User: The target is UPF0102 protein GCM10007977_022110 from Dactylosporangium.

Target sequence: MAESRAMTHHNQIVAGYGERLAGRYLVSQGLVILDRNWLTPRGELDLIARDGPDVVFVEVKTRRSVRYGGPAEAVVPSKARRVRRLALQWLASNDASYRNVRFDVVSILLSRPIAVQHLRGAF

Starting nanobody, numbered sequentially along the chain: QVQLQESGGGLVQPGGSLRLSCAASGTILGLNLMGWYRQAPGKERELVASITGSGMTLYAESVEGRFTISRDNVKNTLYLQMNSLKPEDTAMYYCRDYATKSWGQGTQVTVSS

Predicted starting complex, target first:
């Protein structure tokens, strides 16, 4: 019996925990969470928040360790395109006044204490 | 008060191209999230492309690779370059300023085989 999953059950639990931490962090910074885990047949947006007049689409990266020299916070071009396409769908379904949109990364390092890095306009 | 005026629509054969324009007054397009919507008869308006204040572009899957949204801040004009047009692109096209929730009057695009 072949397993085709790219992510284990353990990795799903870790990602979910990181997303909850990222949401709490963003609220502590004055943002208002608009949606979480916004799901479509084409994929999912992790967090969507309002920062004053702007809408922010946040990709959450959760790590257990700092890899030497690694660009762990980067969003590869194919993922960035997918997130932007999903963001357009979200905008189409939300008829509120928005001045602009932004795409951020929140990186959660599961260290002691938890380390949070917020990269504004990362992609 | 914001006024948006679309132009550049028309009748075109499949595979053809058109460039739509949206001239704005009462707002500065280069600072705002802007979008192009379309509405075919009997259907709801759908968002096909957006451009952010920083110039980042977003596209619906159905038009990505064929349509290009852009703007000219000197002319205060939003554009939609539409290439490889298909009959399903037939619709009234509208520009939108999200900050003021303003719409233009629309310009008709008809792609007939």
């Amino acid at each position: 019996m072949a397993e085709s999953r790219a992510m284990t059950h353990h990795n799903q639990i870790v990602a979910g925990y990181g997303e909850r931490l990222a949401g709490r962090y963003l609220v502590s910074q004055g943002l208002v969470i608009l949606d979480r885990n916004w799901l479509t047949p084409r994929g999912e947006l992790d967090l969507i928040a309002r920062d004053g007049p702007d809408v922010v689409f946040v990709e959450v990266k959760t790590r257990r360790s700092v890899r030497y020299g690694g660009p762990a916070e980067a969003v590869v071009p194919s993922k960035a395109r997918r997130v932007r396409r999903l963001a357009l769908q979200w905008l189409a379904s939300n008829d509120a006044s928005y001045r602009n949109v932004r795409f951020d990364v929140v990186s959660i390092l599961l260290s002691r204490p938890i380390a949070v890095q917020h990269l504004r306009g990362a992609f | 008060q914001v006024q948006l005026q679309e132009s550049g629509g028309g009748l075109v054969q499949p595979g053809g191209s058109l460039r739509l324009s949206c001239a704005a007054s009462g707002t500065i397009l280069g600072l705002n999230l802007m979008g192009w919507y379309r509405q075919a008869p009997g259907k709801e308006r759908e968002l096909v492309a957006s451009i952010t204040g920083s110039g980042m572009t977003l596209y619906a899957e159905s038009v990505e690779g064929r349509f290009t949204i852009s703007r000219d801040n000197v002319k205060n004009t939003l554009y939609l370059q539409m290439n490889s047009l298909k009959p399903e692109d037939t619709a009234m096209y509208y520009c939108r300023d999200y900050a003021t929730k303003s719409w233009g009057q629309g310009t008709q695009v008809t792609v007939s085989s």

All structures and binding effects here are computed estimates, untested by experiment.

Rate T52->M with L58->Y in the binder: helps, hurts, or neutral?

Model: Hurts badly, by prediction. In the parent's CDR2, T52 rests against target V101, and L58 against target R84, L88 and F103. The variant finds no reliable docking position. Larger side chains may crowd these spots, though either change could be responsible.

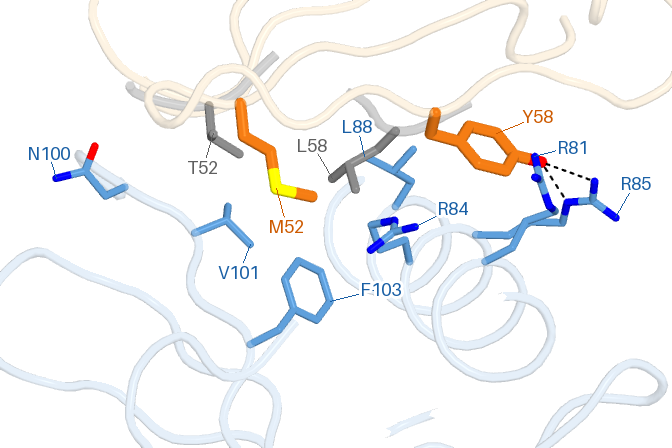
L58->Y and T52->M near target R84, L88, V101 and F103, with old side chains gray, new ones orange and target residues blue. Only one of the repeated predictions is pictured each time, with dashes for its possible hydrogen bonds; the text goes by what most predictions agree on, which may be fewer bonds.

User: Would you expect L33->H with T52->S to help the binder engage the target?

Model: No, it should greatly hinder engagement. L33 in CDR1 nestles against target L91 and V101 and shares a backbone hydrogen bond with target R99. The variant has no dependable pose, perhaps because polar histidine suits that greasy patch poorly.

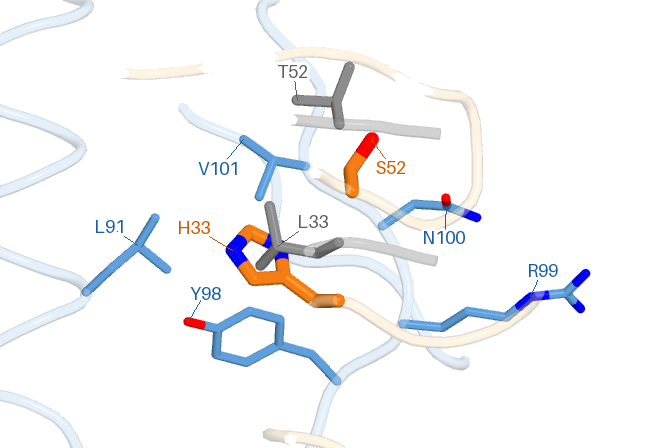
L33->H and T52->S beside target L91, R99 and V101.

User: What's the likely effect of L33->W with A99->Y?

Model: Likely a large loss in binding. The parent's A99, in CDR3, hydrogen-bonds to target S97 and Y98 through backbone atoms. With both positions enlarged, the model cannot place the binder convincingly. Tryptophan may be too bulky for the site beside target L91, but that change isn't isolated.

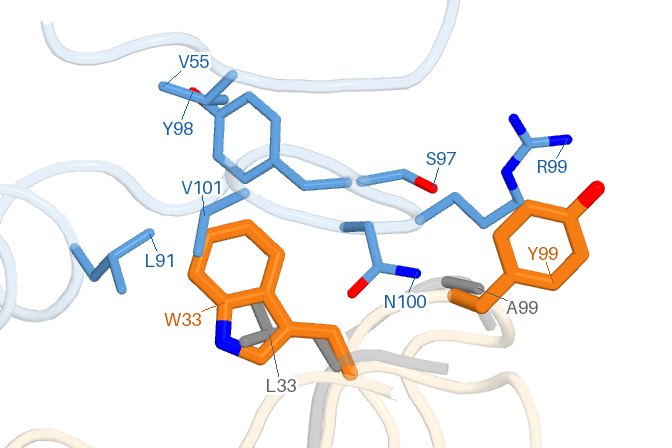
L33->W and A99->Y overlaid on the parent's pose, near target L91, S97, Y98 and V101.

User: Is the Y59->T, A99->G variant better, worse, or the same as the parent?

Model: Much worse, as modeled. Position 59 in CDR2 still only grazes target R85 and L88, and G99 keeps alanine's hydrogen bonds. Elsewhere, binder L31 loses its hydrogen bond to target N100, and binder M56 leaves target R84. Glycine might loosen CDR3, but the local contacts don't explain so large a drop.

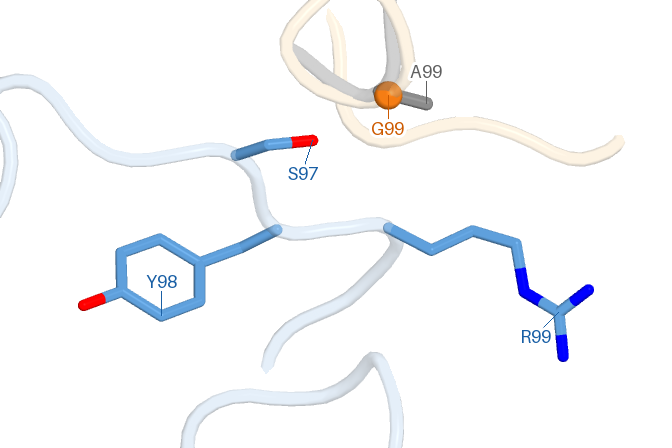
A99->G beside target S97, Y98 and R99.

User: Is L31->I with K101->L an improvement or a regression?

Model: A predicted regression. In CDR1, I31 lacks leucine's backbone hydrogen bond to target N100. In CDR3, K101 lies along target D95, A96 and S97, whereas L101 misses D95, plausibly because that acid favors a positive neighbor. Binder L33 and T52 also lose packing, although binder Y98 gains a hydrogen bond to target S97.

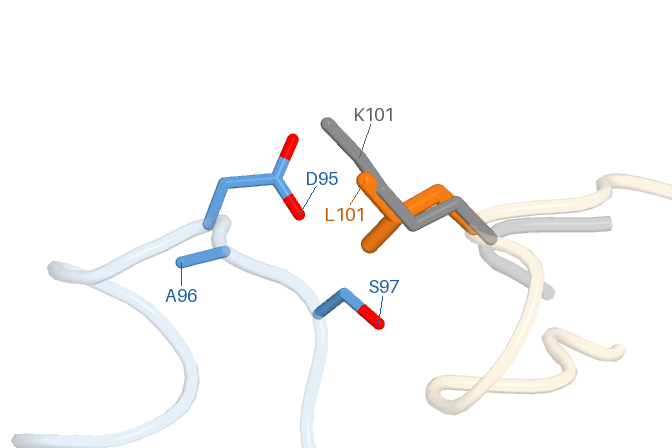
K101->L next to target D95, A96 and S97.

User: Does L31->F with T52->S hurt binding?

Model: No, predicted binding is essentially unchanged, so the parent stays. F31 keeps the backbone hydrogen bond to target N100, while S52 only brushes target N100 and V101. Threonine's packing seems dispensable, which points to L33->H as the problem in the second step.

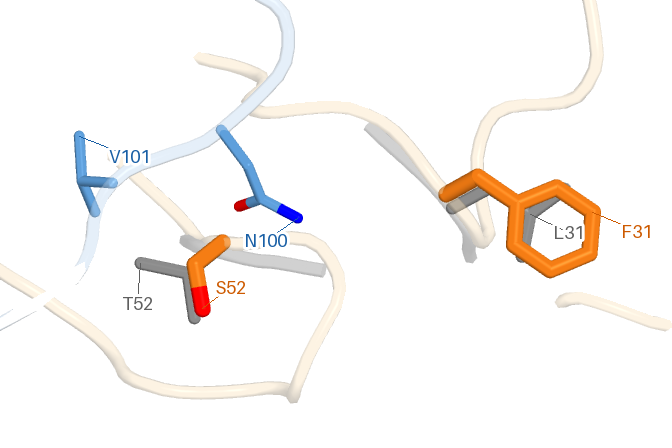
L31->F and T52->S near target N100 and V101.

User: Rate T52->A with Y98->L: helps, hurts, or neutral?

Model: Neutral in the predictions, and neither is kept. A52 loosens its hold on target V101, L98 loses the backbone pairing with target Y98, and binder L31 lets go of target N100. Possibly in compensation, binder L33 gains packing on target Y98 and R99, and binder G53 pairs with the backbone of that R99.

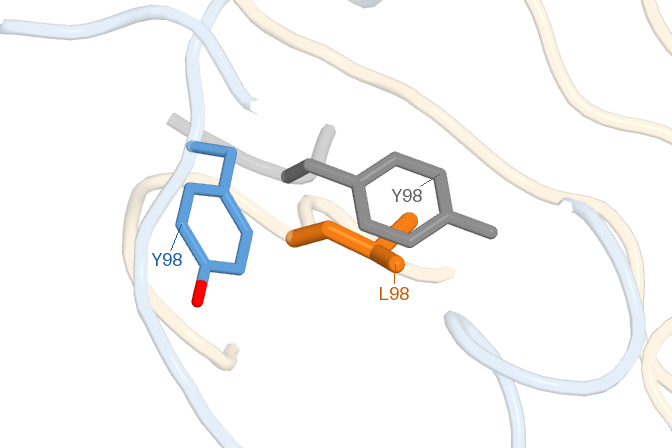
Binder Y98->L opposite target Y98.

User: Would you expect L58->G with Y59->M to help engagement?

Model: No, it should hinder it severely, and no credible complex emerges. Glycine removes the side chain that covers target R84, L88 and F103. Since binder Y59 hardly reaches the target, the lost leucine is the likelier cause.

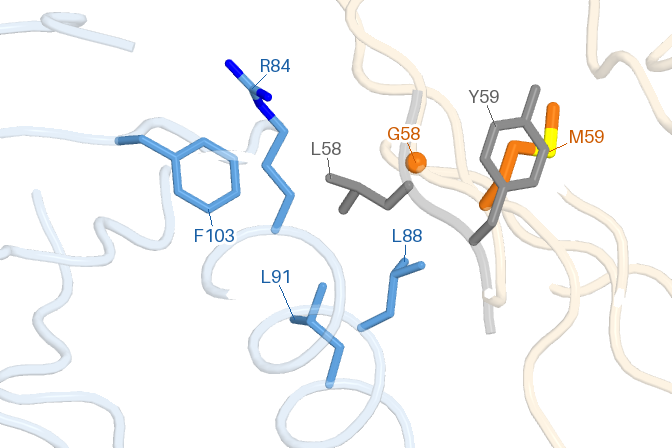
L58->G and Y59->M near target R84, L88 and F103.

User: What's the likely effect of G53->S with T57->A?

Model: Likely a gain in binding, and this variant becomes the parent. In CDR2, S53 keeps glycine's backbone hydrogen bond to target N100 and adds another, as a small hydroxyl can with an amide. A57 gives up only a glancing touch on target R84. Binder K101 gains a salt bridge to target D95 and binder Y98 packs against target Y98, while binder L31 and T52 lose their grip on target N100 and V101. Serine plausibly drives the gain, but isn't tried alone.

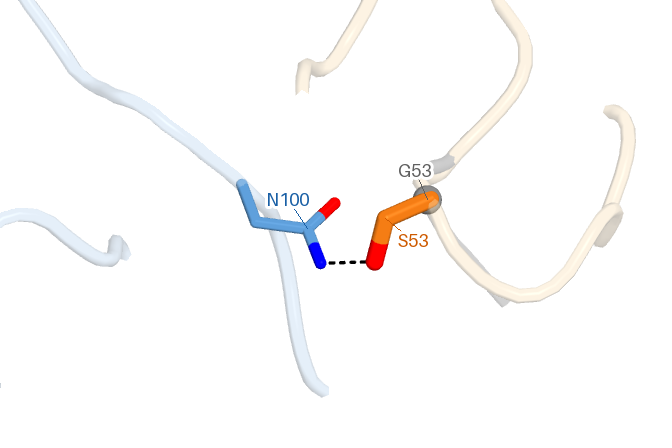
G53->S beside target N100.

User: Is the N32->Q, K101->F variant better, worse, or the same as this parent?

Model: Far worse by prediction, with no trustworthy pose. N32 in CDR1 only skims target R99, but K101 holds target D95 through a salt bridge and a hydrogen bond to its backbone. Phenylalanine's ring can supply neither, which probably explains the loss.

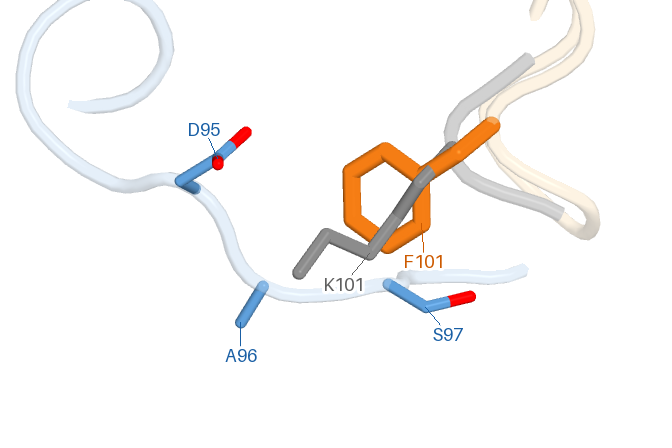
K101->F near target D95, A96 and S97.

User: Is L31->E with L33->K an improvement or a regression?

Model: A large predicted regression, with the docking left uncertain. L31 is now peripheral, but L33 sits against target L91, Y98 and V101. Putting a charge among those mostly nonpolar side chains is probably costly.

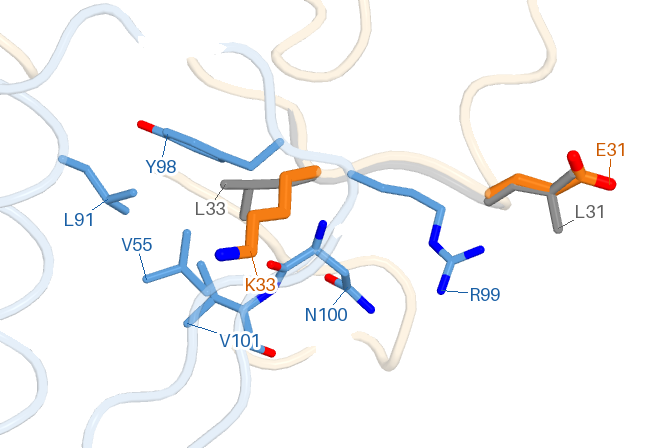
L33->K and L31->E overlaid on the parent's pose, near target L91, Y98, R99 and V101.

User: Does L58->S with A99->P hurt binding?

Model: Yes, it is predicted to hurt greatly, and no firm binding mode appears. Serine is small and polar for the patch at target L88 and F103. Proline lacks a backbone NH and could disrupt the pairing with target S97 and Y98. Either might suffice.

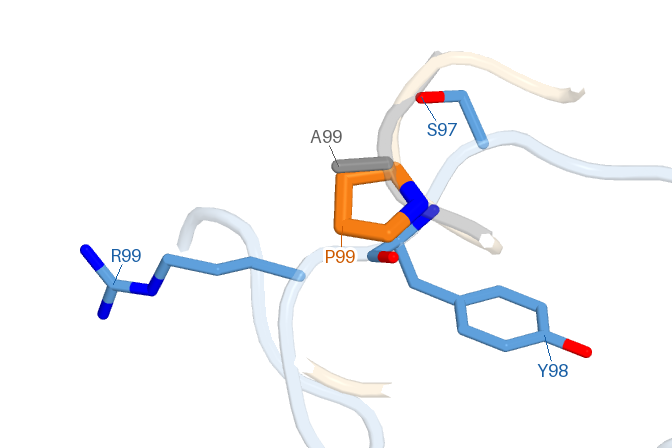
A99->P overlaid on the parent's pose, beside target S97, Y98 and R99.

User: Rate L33->S with A99->K: helps, hurts, or neutral?

Model: Hurts sharply in the model, which cannot settle on a pose. Serine would give up leucine's packing on target L91, Y98 and V101, while lysine brings positive charge near target R99. Their effects can't be separated.

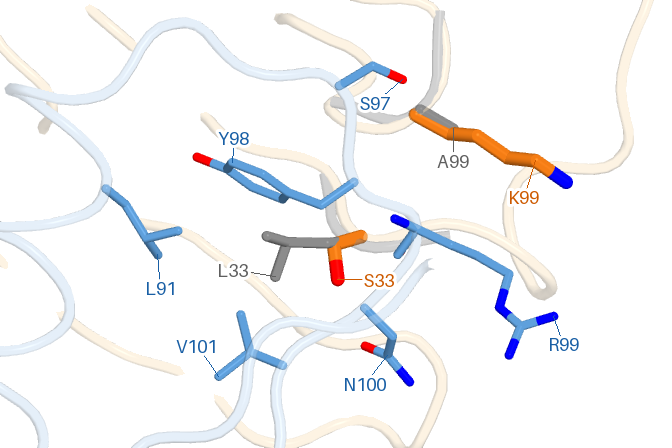
L33->S and A99->K overlaid on the parent's pose, near target L91, Y98, R99 and V101.

User: Would you expect L31->E with N32->E to help engagement?

Model: No, predicted engagement seems unaffected, so the parent stays. Both positions only fringe target R99 before and after, and neither glutamate forms a salt bridge. Tolerance of E31 here suggests that L33->K causes the earlier loss.

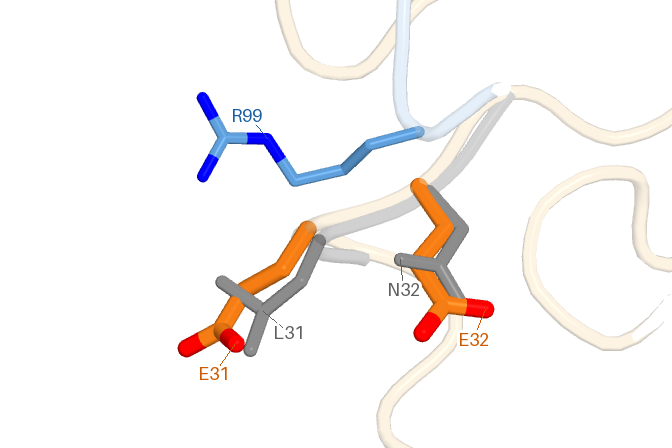
L31->E and N32->E near target R99.

User: What's the likely effect of Y98->F with A99->Y?

Model: Likely a gain in binding, and both changes carry forward. F98 keeps the backbone pairing with target Y98 but no longer packs against it. Y99 retains alanine's hydrogen bonds and adds packing on target Y98 and R99, whose flat groups suit an aromatic ring. That may be the benefit, though F98 could contribute. It also makes L33->W the likelier culprit in the third step.

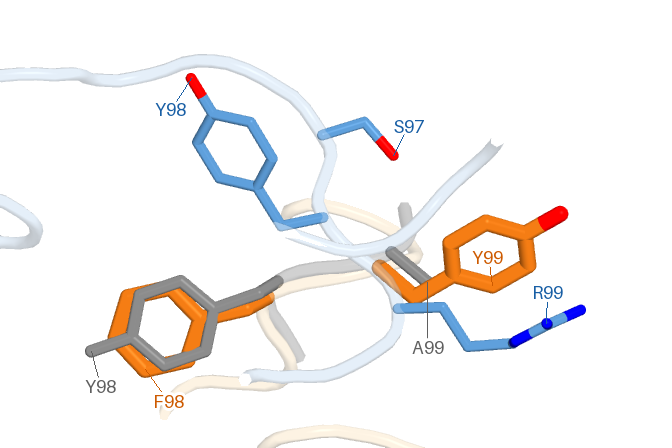
Binder A99->Y and Y98->F against target S97, Y98 and R99.

User: Is the L31->K, T52->A variant better, worse, or the same as the parent?

Model: About the same, as predicted, and neither is kept. K31 just reaches target R99 and N100, and A52, like threonine, only brushes target N100 and V101. Binder K101 loses packing on target A96 at no evident cost.

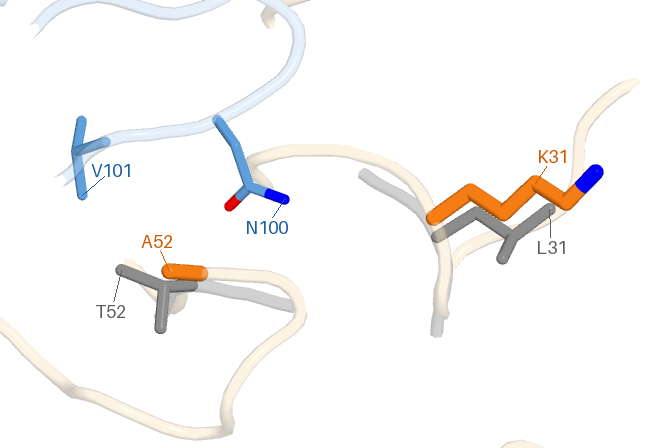
T52->A and L31->K near target N100 and V101.

User: Which design comes out best?

Model: The one carrying G53->S, T57->A, Y98->F and A99->Y, which has a confidently modeled interface and is predicted to bind better than the start: QVQLQESGGGLVQPGGSLRLSCAASGTILGLNLMGWYRQAPGKERELVASITSSGMALYAESVEGRFTISRDNVKNTLYLQMNSLKPEDTAMYYCRDFYTKSWGQGTQVTVSS

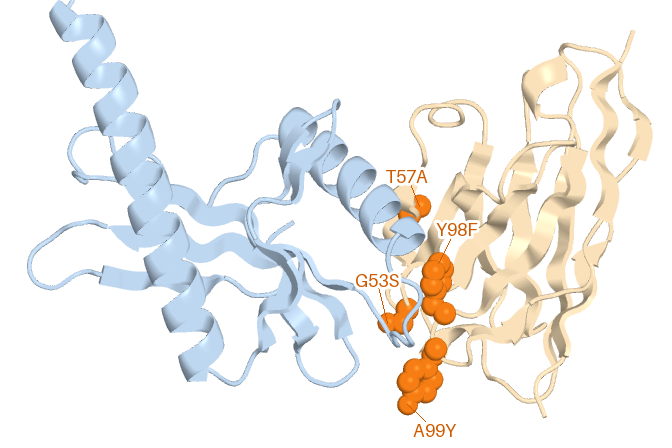
The final complex, with the target pale blue, the binder pale orange and side chains that differ from the start as orange spheres.

User: What does this target want from a binder?

Model: The predictions favor leucine at binder 33, against target L91 and V101, and at 58, against target R84, L88 and F103. Every variant replacing either fares far worse, though always alongside a second change. Framework L47 and CDR2 M56 extend this nonpolar surface, while binder E61, E64 and R96 form salt bridges with target R42, R85 and D95, respectively. Those five go unvaried.

Along the target's D95 to N100 loop, the models favor serine at binder 53 for hydrogen bonding, backbone pairing at 98 and 99 with an aromatic ring at 99, and lysine at 101 near the acid. Binder 31, 32 and 52 tolerate several replacements without a gain. The predictions argue against polar or bulky substitutes for the two key leucines, methionine at 52, glycine, proline or lysine at 99, and nonpolar residues at 101, with the caution that each appears only in paired changes.